# Redesigning a minibinder for a phage head-tail connector protein

The target is the phage gp6-like head-tail connector protein from Eubacteriales.

Target sequence: MENILSEVKLSLGLSSSDKDELLLSLIGRWAQRVLNHINEKQLPAELEYIVTELTIARYNQLGSEGLNSENSDGVNISYNTNLLSLYTKDLDKWIKDNKTQSNSRVRMRLI

Starting minibinder: SRPEIERLEAEMRRLVAEIGSEAAQRLMNQFEMFREYVLKSEEQTIEILKIVIRILEEKLAAQQ

All structures and binding outcomes here are computed predictions, not laboratory measurements.

## Variant 1: V38S

The binder's Val38, in helix 2, rests against the target's Met1. With serine in its place, predicted binding is sharply reduced. The variant has no reliable binding pose, possibly because a small polar side chain cannot replace valine's hydrophobic surface.

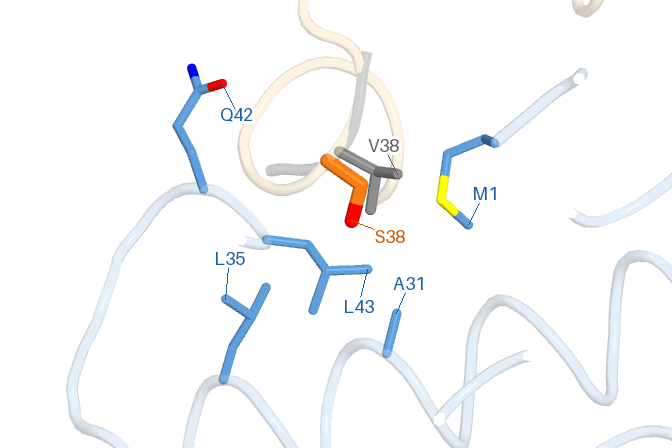
V38S near the target's Met1, Gln42 and Leu43, with the old side chain in gray, the new one in orange and target residues in blue. Throughout, dashed lines are the polar contacts of just the one model drawn; the description keeps to bonds found in a majority of the models.

## Variant 2: R54E

Arg54, in the binder's helix 3, only grazes the target's Ser17 and Asp20. Reversing its charge is expected to hurt badly. No dependable complex emerges, and repulsion between the new glutamate and Asp20 is a plausible cause.

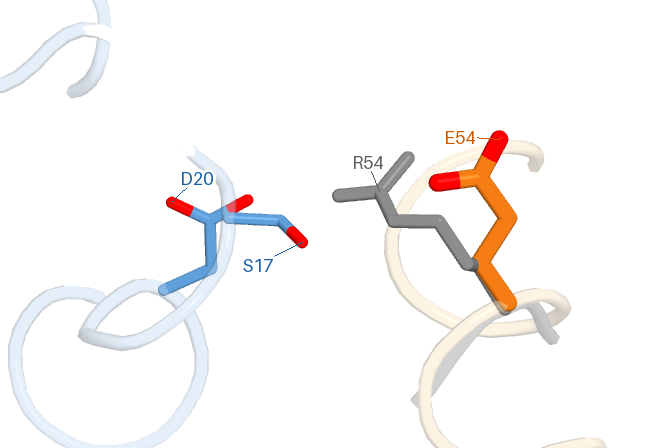
R54E beside the target's Ser17 and Asp20.

## Variant 3: L39W and I55V

The binder's loop residue Leu39 touches the target's Met1, while its Ile55, in helix 3, lies against the target's Asp20 and Glu21. Predicted affinity is far lower with these changes, and the pose becomes uncertain. Tryptophan may crowd the loop, or valine may leave a gap, but the two effects cannot be separated.

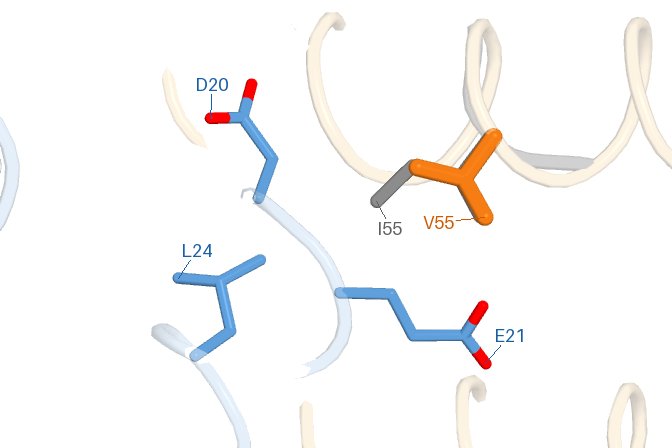
I55V, overlaid on the parent's pose, with the target's Asp20, Glu21 and Leu24.

## Variant 4: E47S

Glu47, in the binder's helix 3, sits close to another negative charge, the target's Glu2. Serine here improves predicted binding, and the variant becomes the parent. Ser47 hydrogen bonds to Glu2, so the gain probably comes from trading a repulsion for a favorable polar contact.

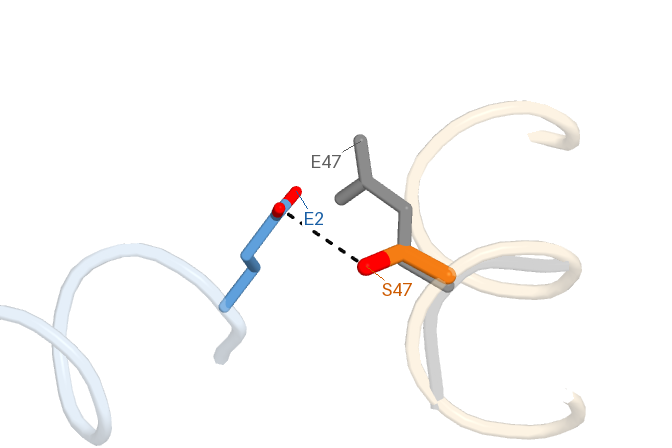
E47S next to the target's Glu2.

## Variant 5: Y37K and I55T

The binder's Tyr37, in helix 2, leans on the target's Leu35 and Lys41 and makes backbone hydrogen bonds with its Gln42 and Leu43. The binder's Ile55 meets the target's Asp20 and Glu21.

The predicted effect is strongly negative, with no trustworthy pose. Lysine removes an aromatic ring and could repel Lys41, while threonine offers less hydrophobic surface than isoleucine. Either or both could be responsible.

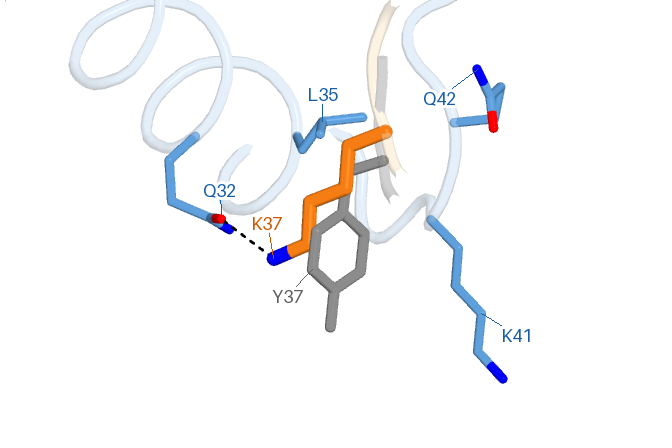
Y37K among the target's Gln32, Leu35, Lys41 and Gln42.

## Variant 6: M33V

Met33, in the binder's helix 2, covers the target's Gly28. Shortening it to valine lowers predicted affinity a great deal.

Val33 touches the target's Gln32 instead, and the binder's Gln30 picks up a contact with the target's Ser25. Glycine has no side chain to reach toward the binder, so valine is probably too short to fill the space above it.

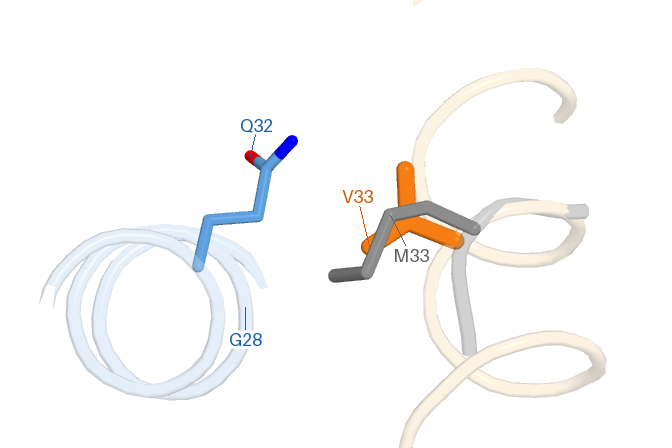
M33V with the target's Gly28 and Gln32.

## Variant 7: M33F

This variant puts phenylalanine in place of the same Met33, over the target's Gly28. The change is expected to help, and it is carried forward.

Phe33 keeps the Gly28 contact and extends to the target's Ala31 and Gln32, while the binder's Ser47 settles against the target's Glu2. A broad, flat ring likely suits the open helix surface left by glycine and alanine.

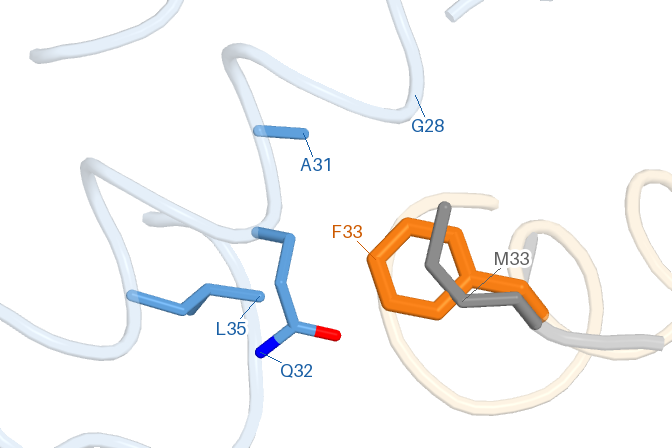
M33F with the target's Gly28, Ala31, Gln32 and Leu35.

## Variant 8: A23S

The binder's Ala23, in helix 2, has only a glancing contact with the target's Glu21. Predicted binding is essentially unchanged with serine, so the parent stays. Ser23 is just as peripheral, apparently giving its hydroxyl little to do.

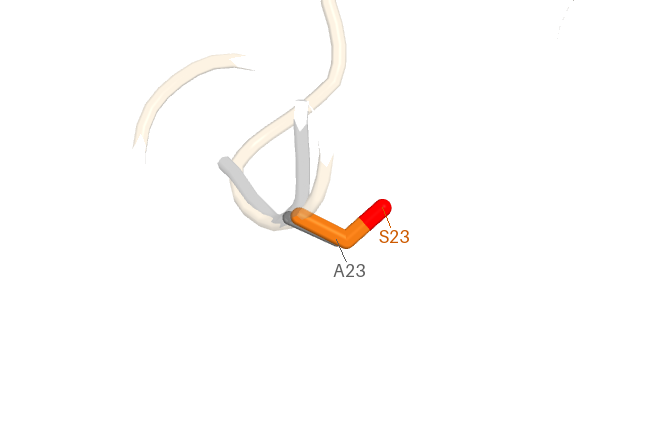
A23S, with no target residue close enough to be drawn.

## Variant 9: K59R

Lys59, in the binder's helix 3, forms a salt bridge with the target's Glu21. With arginine, predicted affinity is lower.

The salt bridge survives, but the binder's Phe34, Val38 and Leu39 all lose contact with the target's Met1. The larger charged group may shift how the binder sits, although the local contacts do not explain these distant losses.

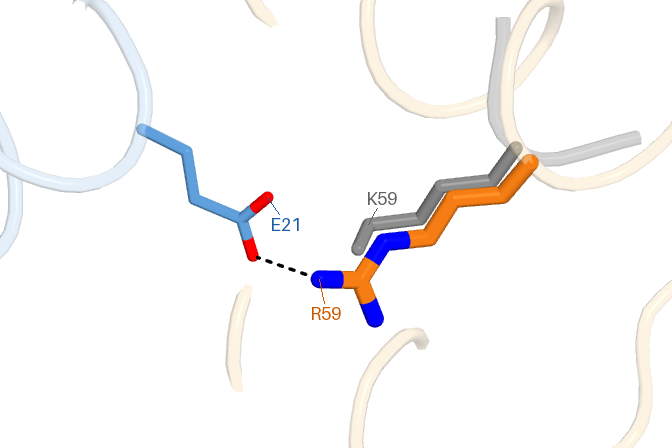
K59R beside the target's Glu21.

## Variant 10: V38A

Here the binder's Val38, which contacts the target's Met1, is trimmed to alanine. Predicted binding is greatly reduced.

Ala38 only brushes the target's Met1, Gln42 and Leu43. The binder's Lys40 also loses its contact with the target's Ala45, and its Ser47 no longer hydrogen bonds to the target's Glu2. Together with the serine result, this suggests that valine's bulk helps seat the surrounding interface.

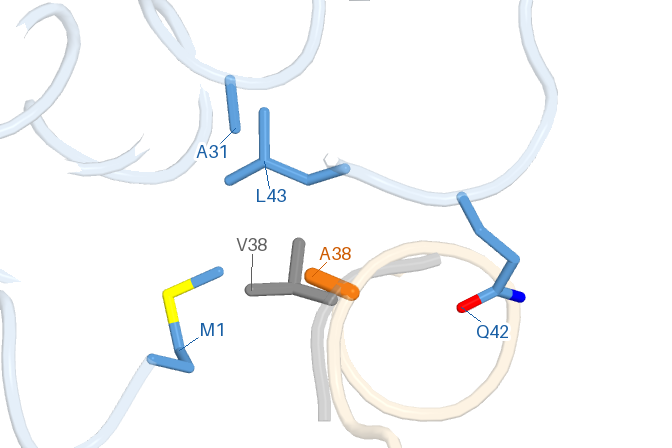
V38A with the target's Met1, Ala31, Gln42 and Leu43.

## Variant 11: Q30N and F34L

Both positions lie in the binder's helix 2. Gln30 skims the target's Leu24, Ser25 and Gly28, while Phe34 presses against the target's Met1, Leu24, Ile27 and Gly28. The predicted effect is positive, and both changes enter the parent.

Asn30 hydrogen bonds to the backbone of Leu24, whereas Leu34 makes only light contact with Leu24, Ile27 and Gly28. The shorter amide may be better placed, or the smaller leucine may let the helix settle. Neither change is tried alone, so the credit belongs to the pair.

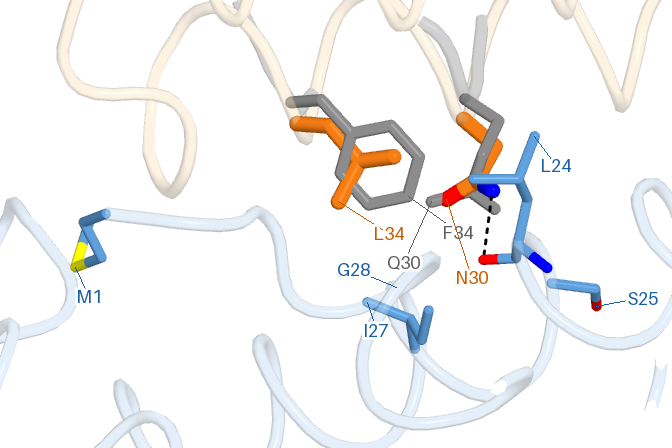
Q30N and F34L with the target's Met1, Leu24, Ser25, Ile27 and Gly28.

## Variant 12: A23Q and L39M

The binder's Ala23 lies at the fringe of the target's Glu21, and in this parent Leu39 makes a backbone hydrogen bond with the target's Gln42. Predicted affinity stays about level, and neither change is kept.

Gln23 remains marginal, while Met39 rests on the target's Met1. Both sites seem to tolerate these side chains, though opposing effects could be canceling.

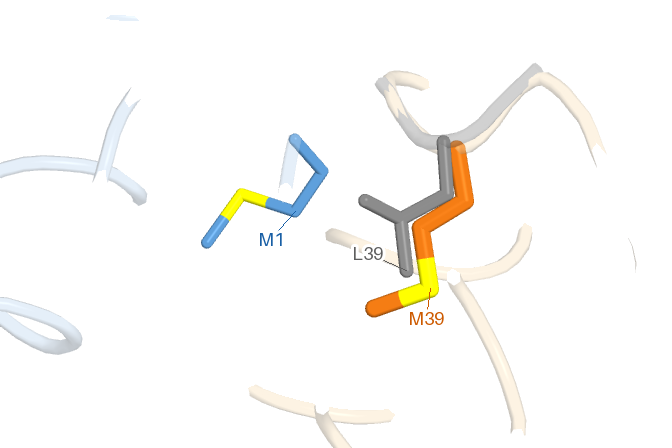
L39M near the target's Met1.

## Variant 13: I51T

Ile51, in the binder's helix 3, sits against the target's Asp20. Threonine leaves predicted binding much the same and is not adopted. Thr51 keeps the contact, suggesting that a smaller, more polar branched residue is enough beside this aspartate.

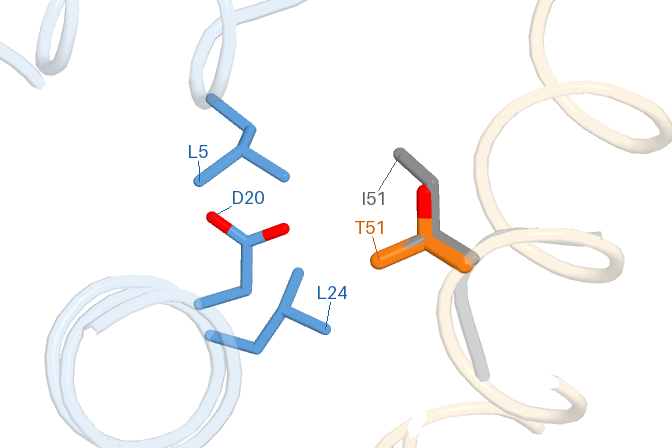
I51T with the target's Leu5, Asp20 and Leu24.

## Variant 14: F33Q and V38Q

The binder's Phe33 spans the target's Gly28, Ala31 and Gln32, and its Val38 makes a backbone hydrogen bond with the target's Gln42. Putting glutamine at both is expected to hurt severely.

The variant finds no convincing pose. Polar amides probably substitute poorly at these two sensitive hydrophobic positions, but each one's share is unknown.

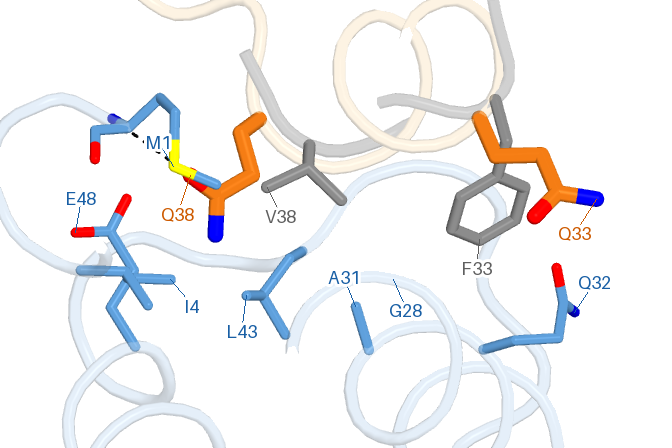
F33Q and V38Q with target residues including Met1, Gly28, Ala31, Gln32 and Leu43.

## Variant 15: R54S

In this parent, the binder's Arg54 has no lasting contact with the target. Replacing it with serine has little predicted effect, so arginine stays.

Ser54 makes no stable contact either. The positive charge appears dispensable, which suggests that R54E, on an earlier parent, suffers from adding a negative charge rather than from losing arginine.

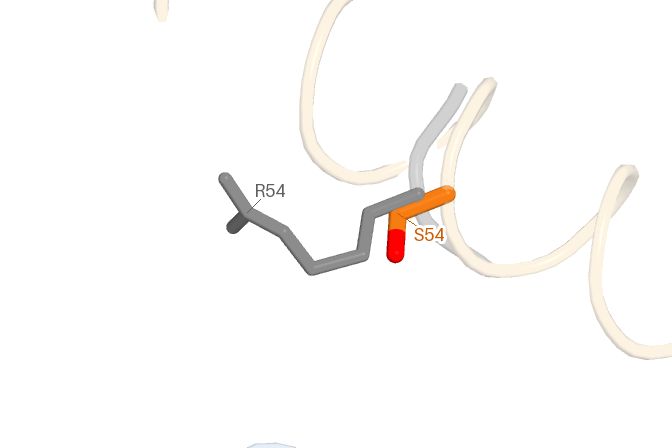
R54S, with no target residue near enough to appear.

## Variant 16: I55M

The binder's Ile55, lying against the target's Asp20 and Glu21, becomes methionine. Predicted binding is reduced.

Met55 keeps both contacts and also reaches the target's Leu24, so the contacts alone do not explain the loss. A flexible chain may fit less snugly than compact, branched isoleucine.

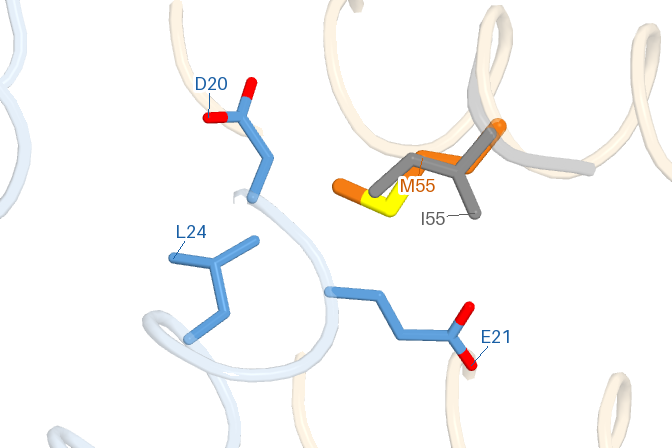
I55M with the target's Asp20, Glu21 and Leu24.

## Variant 17: V38H

Histidine replaces the binder's Val38, which shares a backbone hydrogen bond with the target's Gln42. Predicted affinity is much lower, and no credible pose remains. Since smaller residues also fare poorly, the site likely needs valine's particular size and nonpolar character.

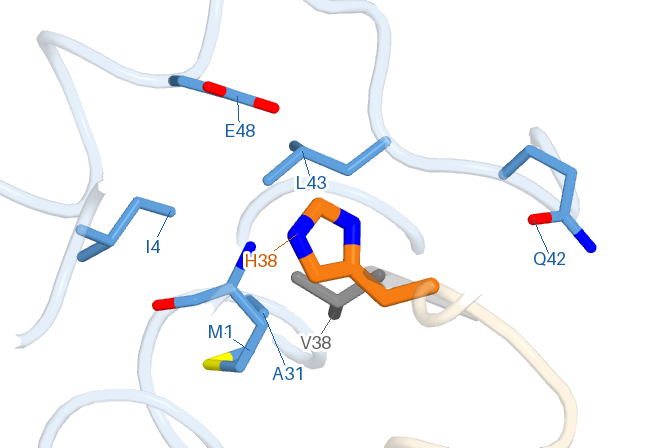
V38H with target residues including Met1, Ile4, Gln42 and Leu43.

## The final design

The best design is variant 11, which carries Q30N, M33F, F34L and E47S. Its predicted binding is greatly improved over the start, and its interface is modelled with confidence.

Final sequence: SRPEIERLEAEMRRLVAEIGSEAAQRLMNNFEFLREYVLKSEEQTISILKIVIRILEEKLAAQQ

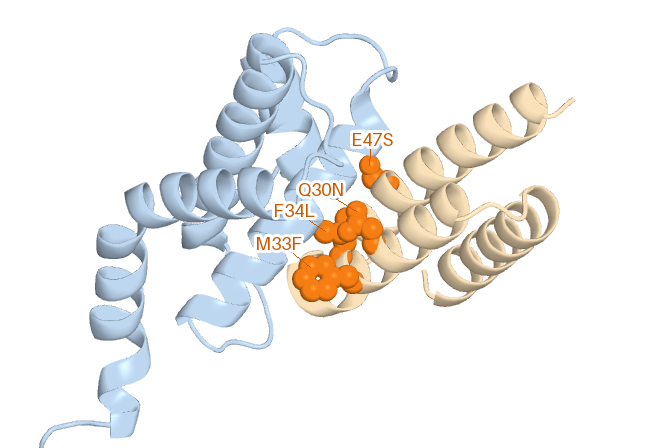
The final complex, with the target in pale blue, the binder in pale orange and the side chains that differ from the start as orange spheres.

## What this target wants from a binder

In the binder's helix 2, the predictions favor a broad hydrophobic ring at position 33, covering the target's Gly28, Ala31 and Gln32, and valine at 38. Asn30, which bonds to the backbone of the target's Leu24, is favored in combination with Leu34.

The binder's Tyr37, Val38, Leu39 and Lys40 hold the target's Gln42 and Leu43 through hydrogen bonds involving the backbone. Tyr37 also contacts the target's Leu35 and Lys41, and Lys40 forms a salt bridge with its Glu48, though neither of these binder residues is changed on its own.

Helix 3 faces acidic target residues. The predictions favor neutral serine at 47 near Glu2, isoleucine at 55 against Asp20 and Glu21, and lysine over arginine at 59 for the salt bridge to Glu21. Binder positions 23 and 51 tolerate the small polar residues tried.

The predictions argue against negative charge at binder positions 47 and 54, a short side chain at 33, and smaller or more polar replacements for Val38.